# Mutating an antibody against a bacterial DNA methyltransferase

The target is methylated-DNA--[protein]-cysteine S-methyltransferase from Pseudomonadota: MTARRSAHRIEENPAIQAIWDVVAQIPAGTVSTYGDVARAAGLPGRARQAGYALKHTPDGLHLPWHRVVGAGGKIVFPPGSSAFREQARRLRAEGVKVENGRVPRSALRLERLRGD

The starting antibody Fv, with its heavy (HC) and light (LC) chains each numbered sequentially, is: VH: EVQLQESGPSLVKPSQTLSLTCSVTGDSLTRGWLSWIRKFPGNKLEYMGYITFSGTTAYHPSLKSRISITRDTSKNQHYLQLSSVTTEDTATYYCANLGGSYWGEGTLVTVSA VL: DIVLTQSPATLSVTPGDSVSLSCRASQSVDTILHWYQQKSHESPRLLIKYVYFRGSGIPSRFSGSGSGTDFTLSINSVETEDFGMYFCQQSRPGSYTFGGGTKLEIK

Co-folded model of the target and the binder:
């Protein structure tokens, strides 16, 4: 029987933690795409890995997962699903318009350039 | 394998601008966000600020008027500039990735006449 | 700005003891709090991310707890390589700060 290695645990994986770090920094009222989150985490081209990291977020870690959307601002959950409704609800509570399953380009702000 | 290395002068005169470079080598994992942190005499750490992959910066409020963090993505280098330094800016300066899992070795900068 | 207050400032222990280090935030940071170790002449080393999650290669004797404003780093059975400085750090968007540190030293 092969002993478990500590590095196989999802919550201790450096790539997963890097994605969590990026998502935690998305300001309220803004969103970022899975691809942009992955790129900002140093994992360009790894949008699926960003999705995986968010799916496996431990319950005690309250990440703003609702601020992550698909390309073009698309909410990627099936329309009418409980996850779709919850994401839309949280975004609207932060002042983000959700229309036809999409958020406006103006909300795509994780990648906002200089201006602080 | 990711490596970060700070470089720049070890001695700077008061009122001058302190300029440091962080060179990054290895996997793209560290190319996301990069931070600058300093350690004062007496073992106190200060988080100075960071720059994101997209170029957005955030700075410690006490440093906002004097600090600039920039980068050159073609050289894999990040830069810290701290203007109008005083002896209170004497510290060991580090660069690190956003998550804090990779740190440079640090460089001691002394501000002295 | 968010002030992190660590206590005690110094903790003297014998190898094998179990210890707890405290970090208190001036306002809630939810679970966005991390722990670092720094030994003499070394760079800081990430121990714990997001209150609970060990960084890569961190021994299981290190654990974290808390939420909101009160946080604890626990070291179960201190080893000789554990002596040094310990810092908490919070990372709410745009507002990163370190605590003042706790020195863990041999009794």
């Amino acid at each position: 029987m092969t002993a478990r290695r500590s590095a196989h645990r999802i919550e201790e994986n450096p790539a997963i933690q890097a994605i969590w770090d990026v998502v935690a920094q998305i300001p309220a009222g803004t969103v970022s795409t899975y691809g942009d989150v992955a790129r900002a985490a140093g994992l360009p081209g790894r949008a699926r890995q960003a999705g995986y990291a968010l799916k496996h977020t431990p319950d005690g870690l309250h990440l703003p997962w609702h601020r992550v959307v698909g390309a073009g601002g698309k909410i990627v959950f099936p329309p009418g699903s409980s996850a779709f409704r919850e994401q839309a609800r949280r975004l609207r509570a932060e002042g983000v318009k959700v229309e036809n399953g999409r958020v406006p380009r103006s909300a795509l702000r994780l990648e906002r350039l200089r201006g602080d | 394998e990711v490596q970060l290395q700070e470089s720049g002068p070890s001695l700077v005169k008061p009122s001058q601008t302190l300029s440091l470079t962080c060179s990054v080598t290895g996997d793209s994992l560290t190319r996301g966000w990069l931070s600058w942190i300093r350690k004062f005499p007496g073992n106190k750490l200060e988080y100075m600020g960071y720059i994101t992959f997209s170029g957005t910066t955030a700075y410690h409020p006490s440093l906002k008027s004097r600090i600039s963090i920039t980068r050159d993505t073609s050289k894999n280098q990040h830069y810290l500039q701290l203007s109008s330094v005083t002896t209170e800016d004497t510290a060991t300066y580090y660069c690190a990735n956003l998550g804090g899992s990779y740190w440079g070795e640090g460089t001691l900068v002394t501000v002295s006449a | 700005d968010i002030v992190l207050t660590q206590s005690p400032a110094t903790l003297s222990v014998t190898p094998g003891d179990s210890v707890s280090l405290s970090c208190r935030a001036s306002q809630s940071v939810d679970t966005i709090l991390h722990w670092y170790q720094q030994k003499s002449h070394e760079s800081p080393r990430l121990l714990i991310k997001y209150v609970y999650f060990r960084g890569s290669g961190i021994p299981s004797r290190f654990s974290g707890s808390g939420s909101g404003t009160d946080f604890t780093l626990s070291i179960n059975s201190v080893e000789t390589e554990d002596f040094g400085m310990y810092f908490c750090q919070q990372s709410r968007p745009g507002s990163y700060t370190f605590g003042g540190g706790t020195k863990l030293e041999i009794k």

Every structure and binding effect described here comes from computation, not measurement.

1. What do HC T56L, HC L98E and LC Y50F do to the starting design? Their predicted effect is negative. In CDR-L2, phenylalanine still lies against the target's W20, A24 and L61, but lacks the hydroxyl that tyrosine uses to hydrogen-bond with target D21. HC E98, in CDR-H3, also puts a negative charge near that aspartate. Both changes plausibly outweigh the new packing of HC L56 on target E111.

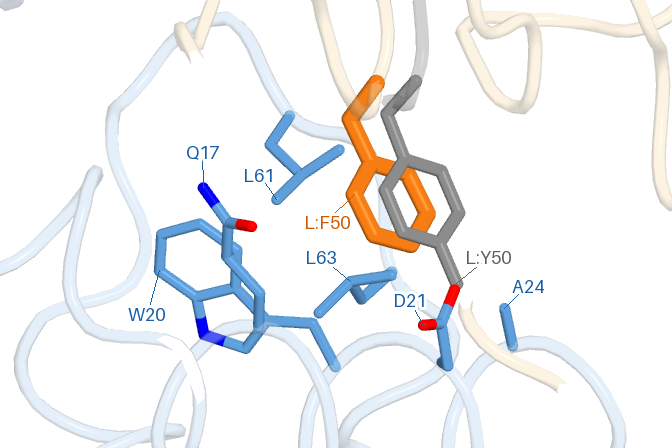
LC Y50F near target W20, D21, A24 and L61, with the old side chain gray, the new one orange and target residues blue. Here and below, any dashes link polar atoms that lie close in one sampled model; the text goes by what most predictions agree on, which may be fewer bonds.

2. How about HC L29I, HC G32N, HC S54R and LC S56R? This mutant is a large predicted loss, with no reliable binding pose. Beforehand, HC L29 in CDR-H1 touches the target's G42 and L43, and HC S54 in CDR-H2 hydrogen-bonds to its E111. Arginine might seem a natural partner for that glutamate, but without a pose the cause stays unknown.

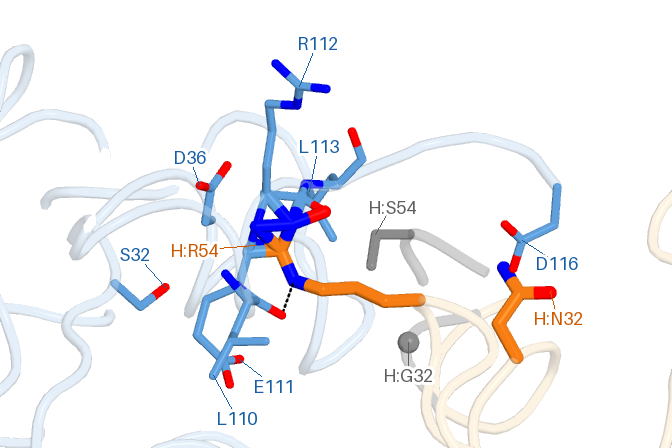
HC S54R and HC G32N, with target D36, E111 and R112.

3. What happens with HC G32Y, HC Y50R and LC Y50K? The set is computed to be very unfavorable, and again no trustworthy complex emerges. The heavy-chain positions originally just graze target A40 and Q25. Lysine could in principle pair with target D21, but it gives up the ring that covers W20, A24 and L61, which may contribute.

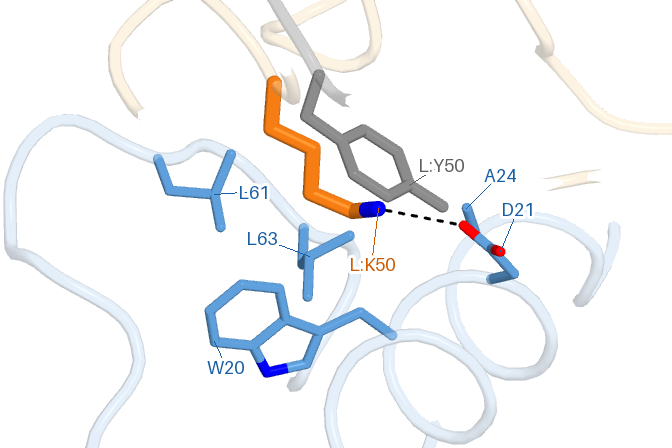
LC Y50K beside target W20, D21, A24 and L61.

4. Do HC R31F and LC F53L change anything? The pair is predicted to be helpful and becomes the running best. In CDR-L2, the smaller leucine keeps target E11 and W20 but lets go of P58 and L61. The pose shifts, bringing LC T31 onto target H62 and loosening CDR-H1 from G42 and L43. HC position 31 has no stable contact before or after, so the contacts don't readily explain the gain.

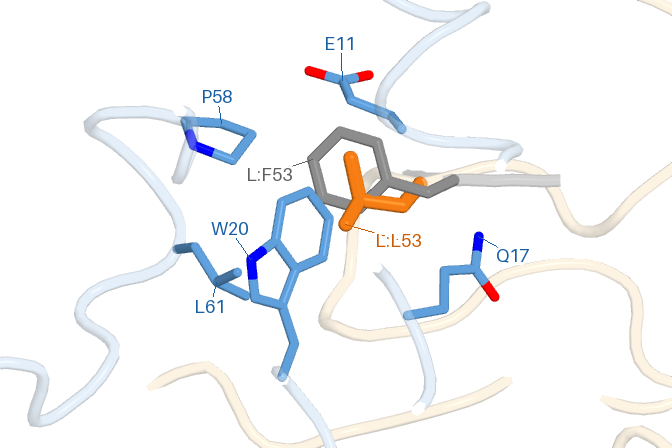
LC F53L among target E11, W20, P58 and L61.

5. Where do HC T30P, HC G99S and LC Y96W take the design? They are predicted to be harmless but no real help, so the running best stands. The pose moves a little. Proline eases CDR-H1 off target G42, and serine, like the glycine before it, only brushes D21. In CDR-L3, tryptophan takes over tyrosine's packing and hydrogen bond with target Q25, as an aromatic ring with its own donor can.

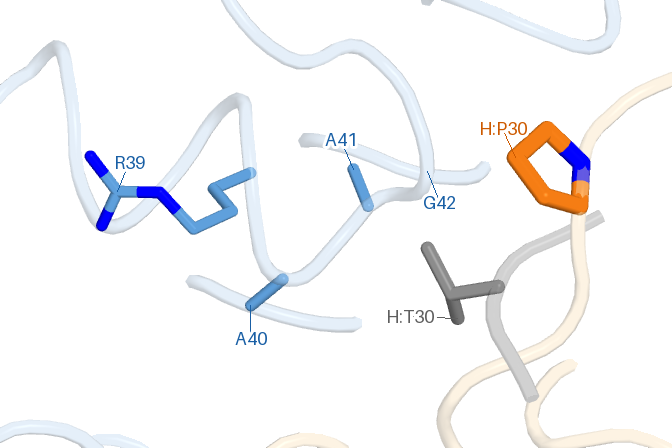
HC T30P next to target A40, A41 and G42.

6. What comes of HC G99N, LC T31M, LC Y50F and LC S91R? The predicted effect is strongly negative. LC F50 again packs well but cannot hydrogen-bond to target D21, and HC N99 hardly reaches it. LC R91 loses the backbone hydrogen bond that serine made to target Q25. As the pose shifts, LC M31 trades target H62 for L61, and LC D30 loses its bond to H62. Greasy contact apparently fails to replace these polar links.

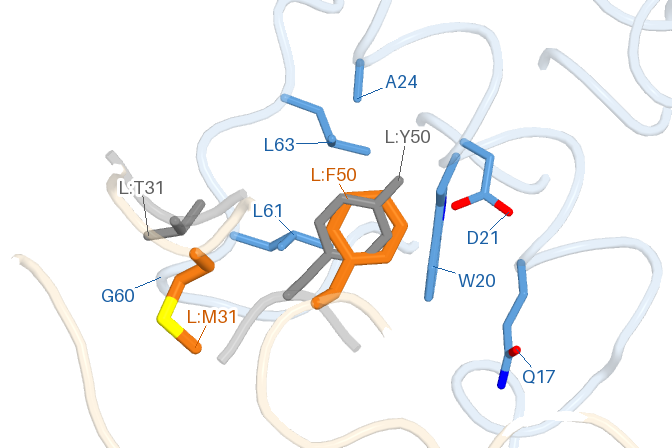
LC Y50F and LC T31M, with target D21, A24, G60 and L61.

7. And HC T30N, HC G99D, LC Y50D and LC P93L? These are predicted to be harmful, and the antibody docks differently. LC position 50 leaves target D21, A24 and L61 for A28, HC position 30 leaves G42, and LC position 93 loses Q25. HC D99 finds no lasting partner. Both new aspartates occupy positions that faced D21, so charge repulsion may drive the move.

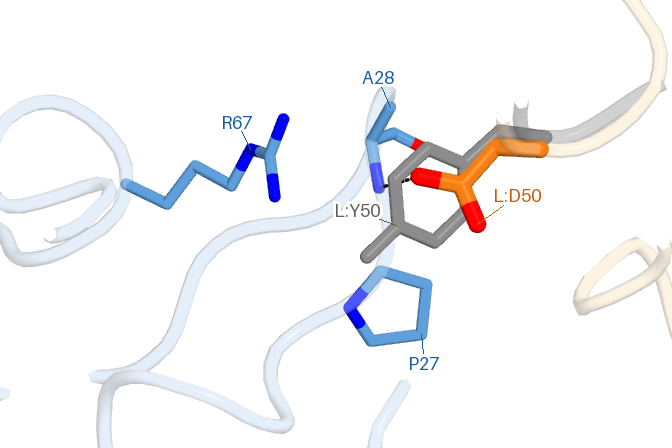
LC Y50D near target P27, A28 and R67, with the old binder laid onto the new pose.

8. How does the design respond to HC G99T, LC R54L and LC Y96W? The result is a predicted gain, and all three are carried forward. Threonine packs on target Q17 and hydrogen-bonds to D21, which glycine only skimmed. LC position 54, formerly just touching Q17, now packs on target R9 and pairs backbone to backbone with H8 and I10. LC L53 follows, leaving E11 and W20 for H8 and R9. Removing an arginine may let CDR-L2 approach this basic loop. LC W96 keeps Q25 and already appeared in the neutral mutant 5, so the other two mutations are likelier causes.

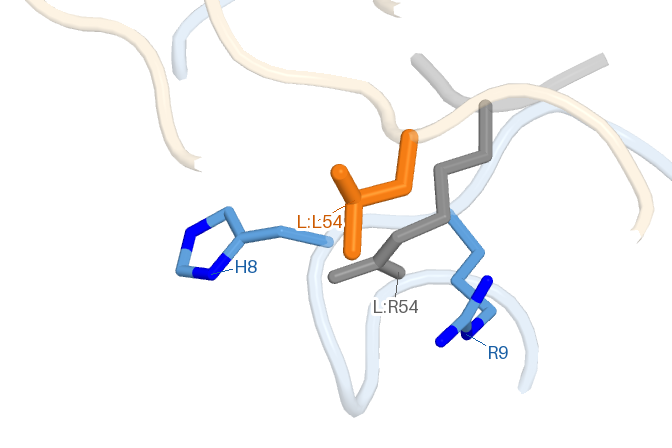
LC R54L against target H8 and R9.

9. What is the effect of HC F53L, LC T31L and LC I32Y? It is computed to be unfavorable. In CDR-L1, tyrosine reaches much farther than isoleucine, packing on target A24 and L61 and hydrogen-bonding to the L61 backbone. But LC L31 slips from target H62 to G60 and L61, and LC P93 comes off P27. In CDR-H2, leucine retains only R39 of the R39, A40 and G42 patch that phenylalanine covered, suggesting that the broad ring matters.

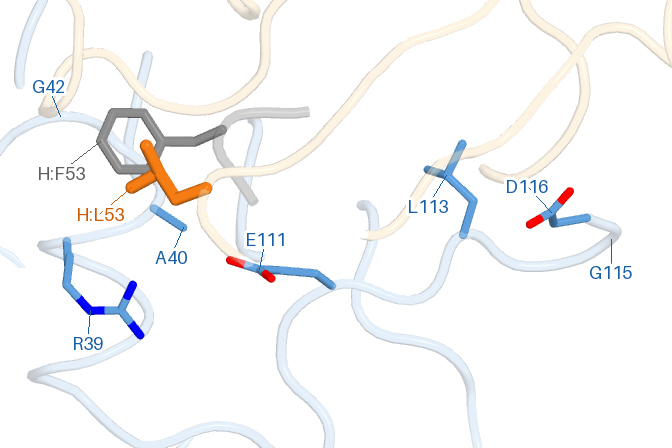
HC F53L over target R39, A40 and G42.

10. How do HC S54D, LC D30G and LC T31L fare? They bring a large predicted loss. HC D54 gains a salt bridge with target R39, LC L31 stays on H62, and LC position 30 has no firm contact either way. The likely damage lies elsewhere: the pose shifts, HC T99 loses its bond to target D21, and LC L53 leaves H8 and R9. A new salt bridge need not pay for a disturbed interface.

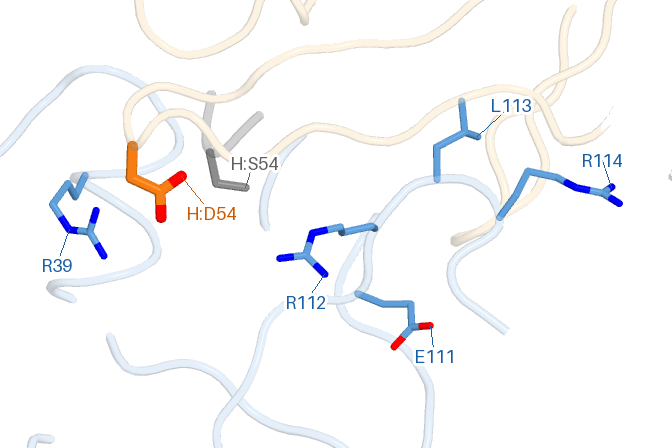
HC S54D with target R39, E111 and L113.

11. What about HC T99R with LC W96S? The prediction is essentially no change, and neither is kept. Arginine turns the hydrogen bond with target D21 into a salt bridge and still packs on Q17, while the small serine loses Q25. LC Y52 picks up the backbone of target G60 and L61, but CDR-L2 gives up part of its hold on H8, R9 and I10. Gains and losses seem to cancel.

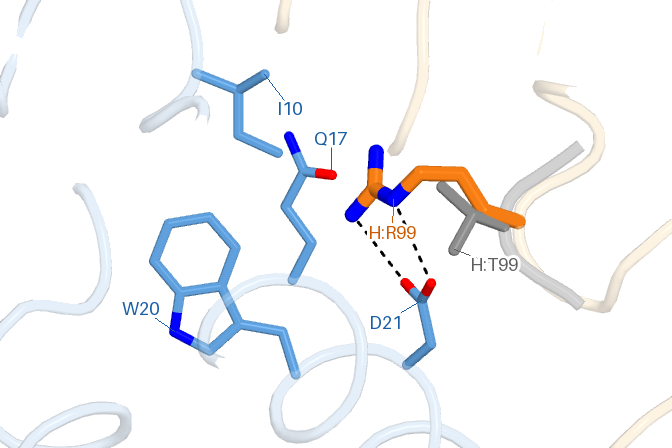
HC T99R near target Q17 and D21.

12. What follows from LC Y50L, LC L54F, LC S56Q and LC R92Y? The mutant is predicted to be very harmful and has no dependable pose. LC S56 and LC R92 had only glancing contacts, so suspicion falls on the others. Leucine cannot make the hydrogen bond of LC Y50 to target D21, and phenylalanine may fit poorly where LC L54 meets the H8–I10 loop.

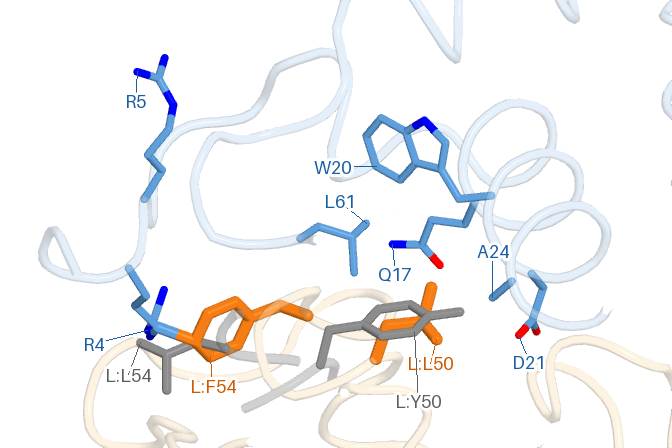
LC Y50L and LC L54F, with target R4, R5, D21, A24 and L61.

13. How do HC L29I, HC T99P and LC T31D turn out? Their predicted effect is sharply negative, and the complex cannot be placed with confidence. In the running best, HC L29 just grazes target A41 to L43, and LC T31 rests on H62. Proline removes the hydroxyl available to target D21 and constrains the CDR-H3 backbone, a plausible cause, though not an isolated one.

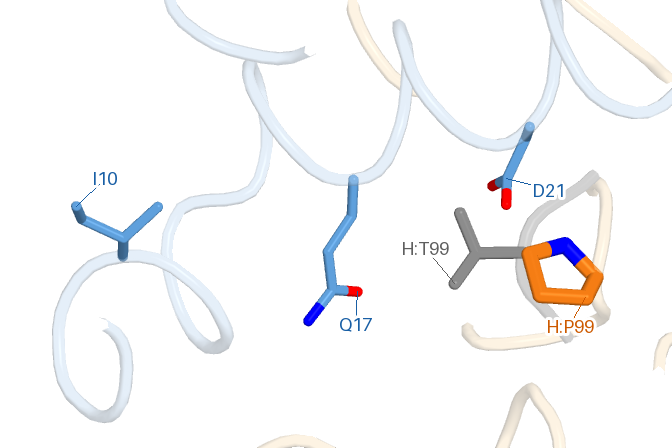
HC T99P beside target I10, Q17 and D21.

14. What do HC W33S, LC K49H and LC S56F amount to? A large predicted loss, with no credible pose to inspect. Serine in CDR-H1 is too small to cover target V22 and Q25 as tryptophan does. In the framework, LC K49 packs on target I10 and forms a salt bridge with D21, a role that the shorter, mostly neutral histidine would struggle to fill. LC S56 had only slight contact with I10.

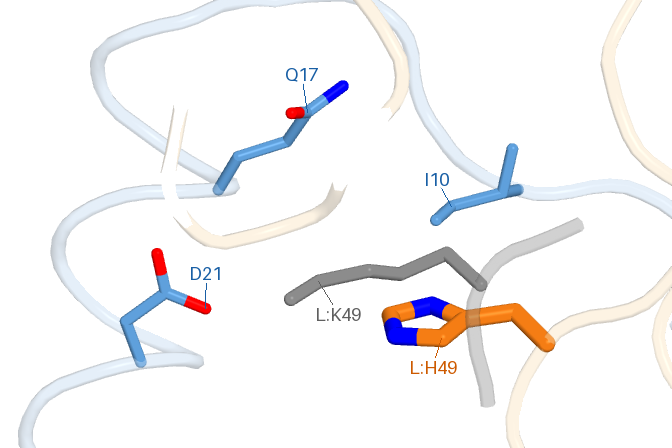
LC K49H near target I10, Q17 and D21.

15. What results from HC S54E, HC T57R, LC T31D and LC I32Y? The combination is computed to be favorable and becomes the running best. In CDR-H2, two largely idle positions engage: glutamate packs on target A40 and arginine on D116. In CDR-L1, aspartate replaces simple packing on target H62 with a hydrogen bond, and tyrosine packs on A24 and bonds to its backbone. Both light-chain mutations appeared in earlier losses (mutants 9 and 13), so their value may depend on their company.

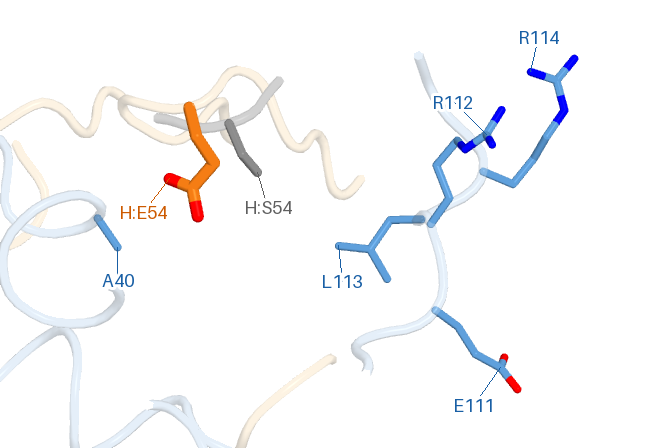
HC S54E with target A40, E111 and L113.

16. What is the outcome of HC Y59T, HC T99Y, LC Y32I and LC L54H? They are predicted to be harmful. HC Y99 loses threonine's hold on target Q17 and D21, and LC I32 stays on A24 without the hydrogen bond. LC H54 detaches from the target's H8–I10 loop, as does LC L53. HC position 59 remains marginal. LC K49 regains a salt bridge with D21 in the shifted pose, apparently too little to compensate.

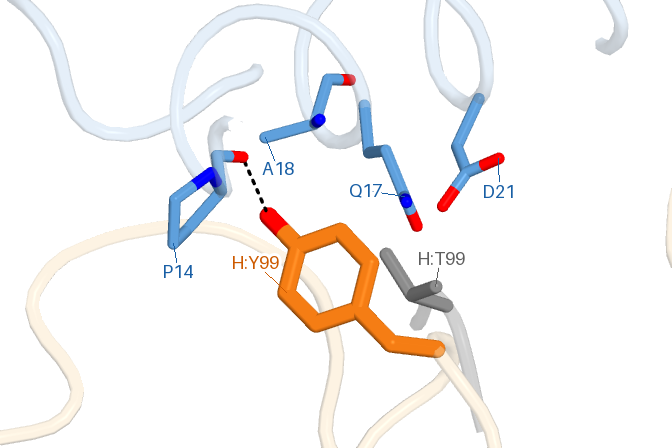
HC T99Y near target Q17, A18 and D21.

17. And what of HC F31L, LC D31S, LC Y50P and LC L53W? The predicted loss is large, and no pose is convincing. Proline strips away the ring and hydroxyl that LC Y50 presents to target A24, L61 and D21. Tryptophan may crowd the H8–I10 loop where leucine fits, and serine may not preserve the bond to H62. HC F31 had only faint contact with target A40 to L43.

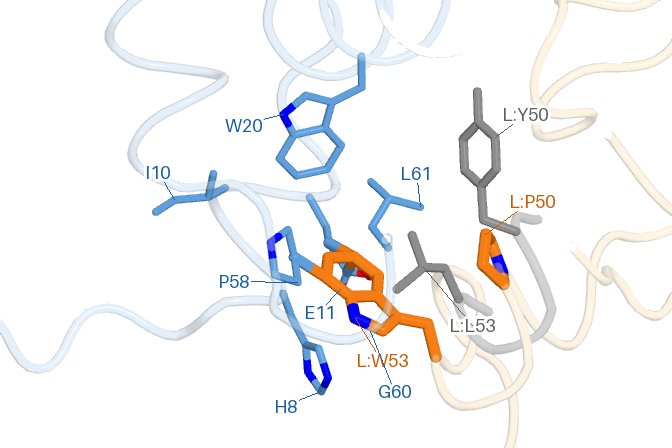
LC L53W and LC Y50P, with target H8, I10, W20 and L61.

The best design overall is mutant 15, which inherits the mutations of mutants 4 and 8 and is a large predicted gain over the start, with a confidently modelled interface: VH: EVQLQESGPSLVKPSQTLSLTCSVTGDSLTFGWLSWIRKFPGNKLEYMGYITFEGTRAYHPSLKSRISITRDTSKNQHYLQLSSVTTEDTATYYCANLTGSYWGEGTLVTVSA VL: DIVLTQSPATLSVTPGDSVSLSCRASQSVDDYLHWYQQKSHESPRLLIKYVYLLGSGIPSRFSGSGSGTDFTLSINSVETEDFGMYFCQQSRPGSWTFGGGTKLEIK

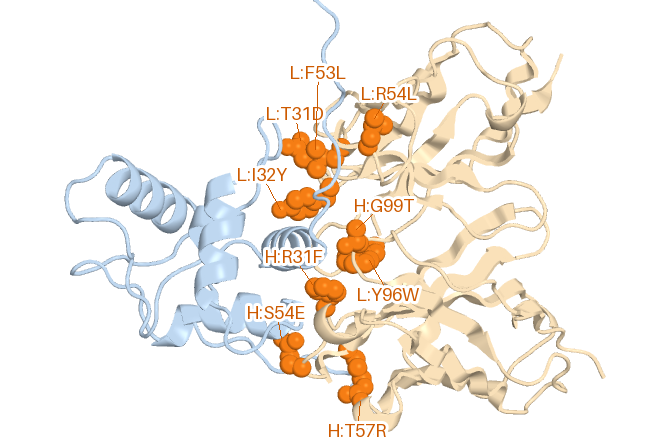
The final complex, with the target pale blue, the binder pale orange and side chains that differ from the start as orange spheres.

What does this target want from a binder? Every mutant combines several mutations, so preferences at single positions are inferences. The predictions favor an interface centered on the target helix from Q17 to Q25. LC Y50 supplies a hydroxyl for target D21 and a ring for A24 and L61, and every mutant that replaces it fares worse. HC position 99 suits a side chain that can reach D21 and donate a hydrogen bond, such as threonine or perhaps arginine. Aromatics at HC W33 and LC W96 cover Q25, helped by LC S91 and LC P93, while LC Y32 holds A24.

Around that core, the predictions favor leucines at LC 53 and 54 against the target's H8–I10 loop, lysine at LC 49, and a hydrogen-bonding partner for H62 such as LC D31. In CDR-H2, they favor a ring at HC 53 over target G42, with HC E54 and HC R57 reaching A40 and D116. They disfavor acidic side chains facing D21, proline at HC 99 or LC 50, bulky rings against the H8–I10 loop, and new contacts won at the expense of the central hydrogen bonds.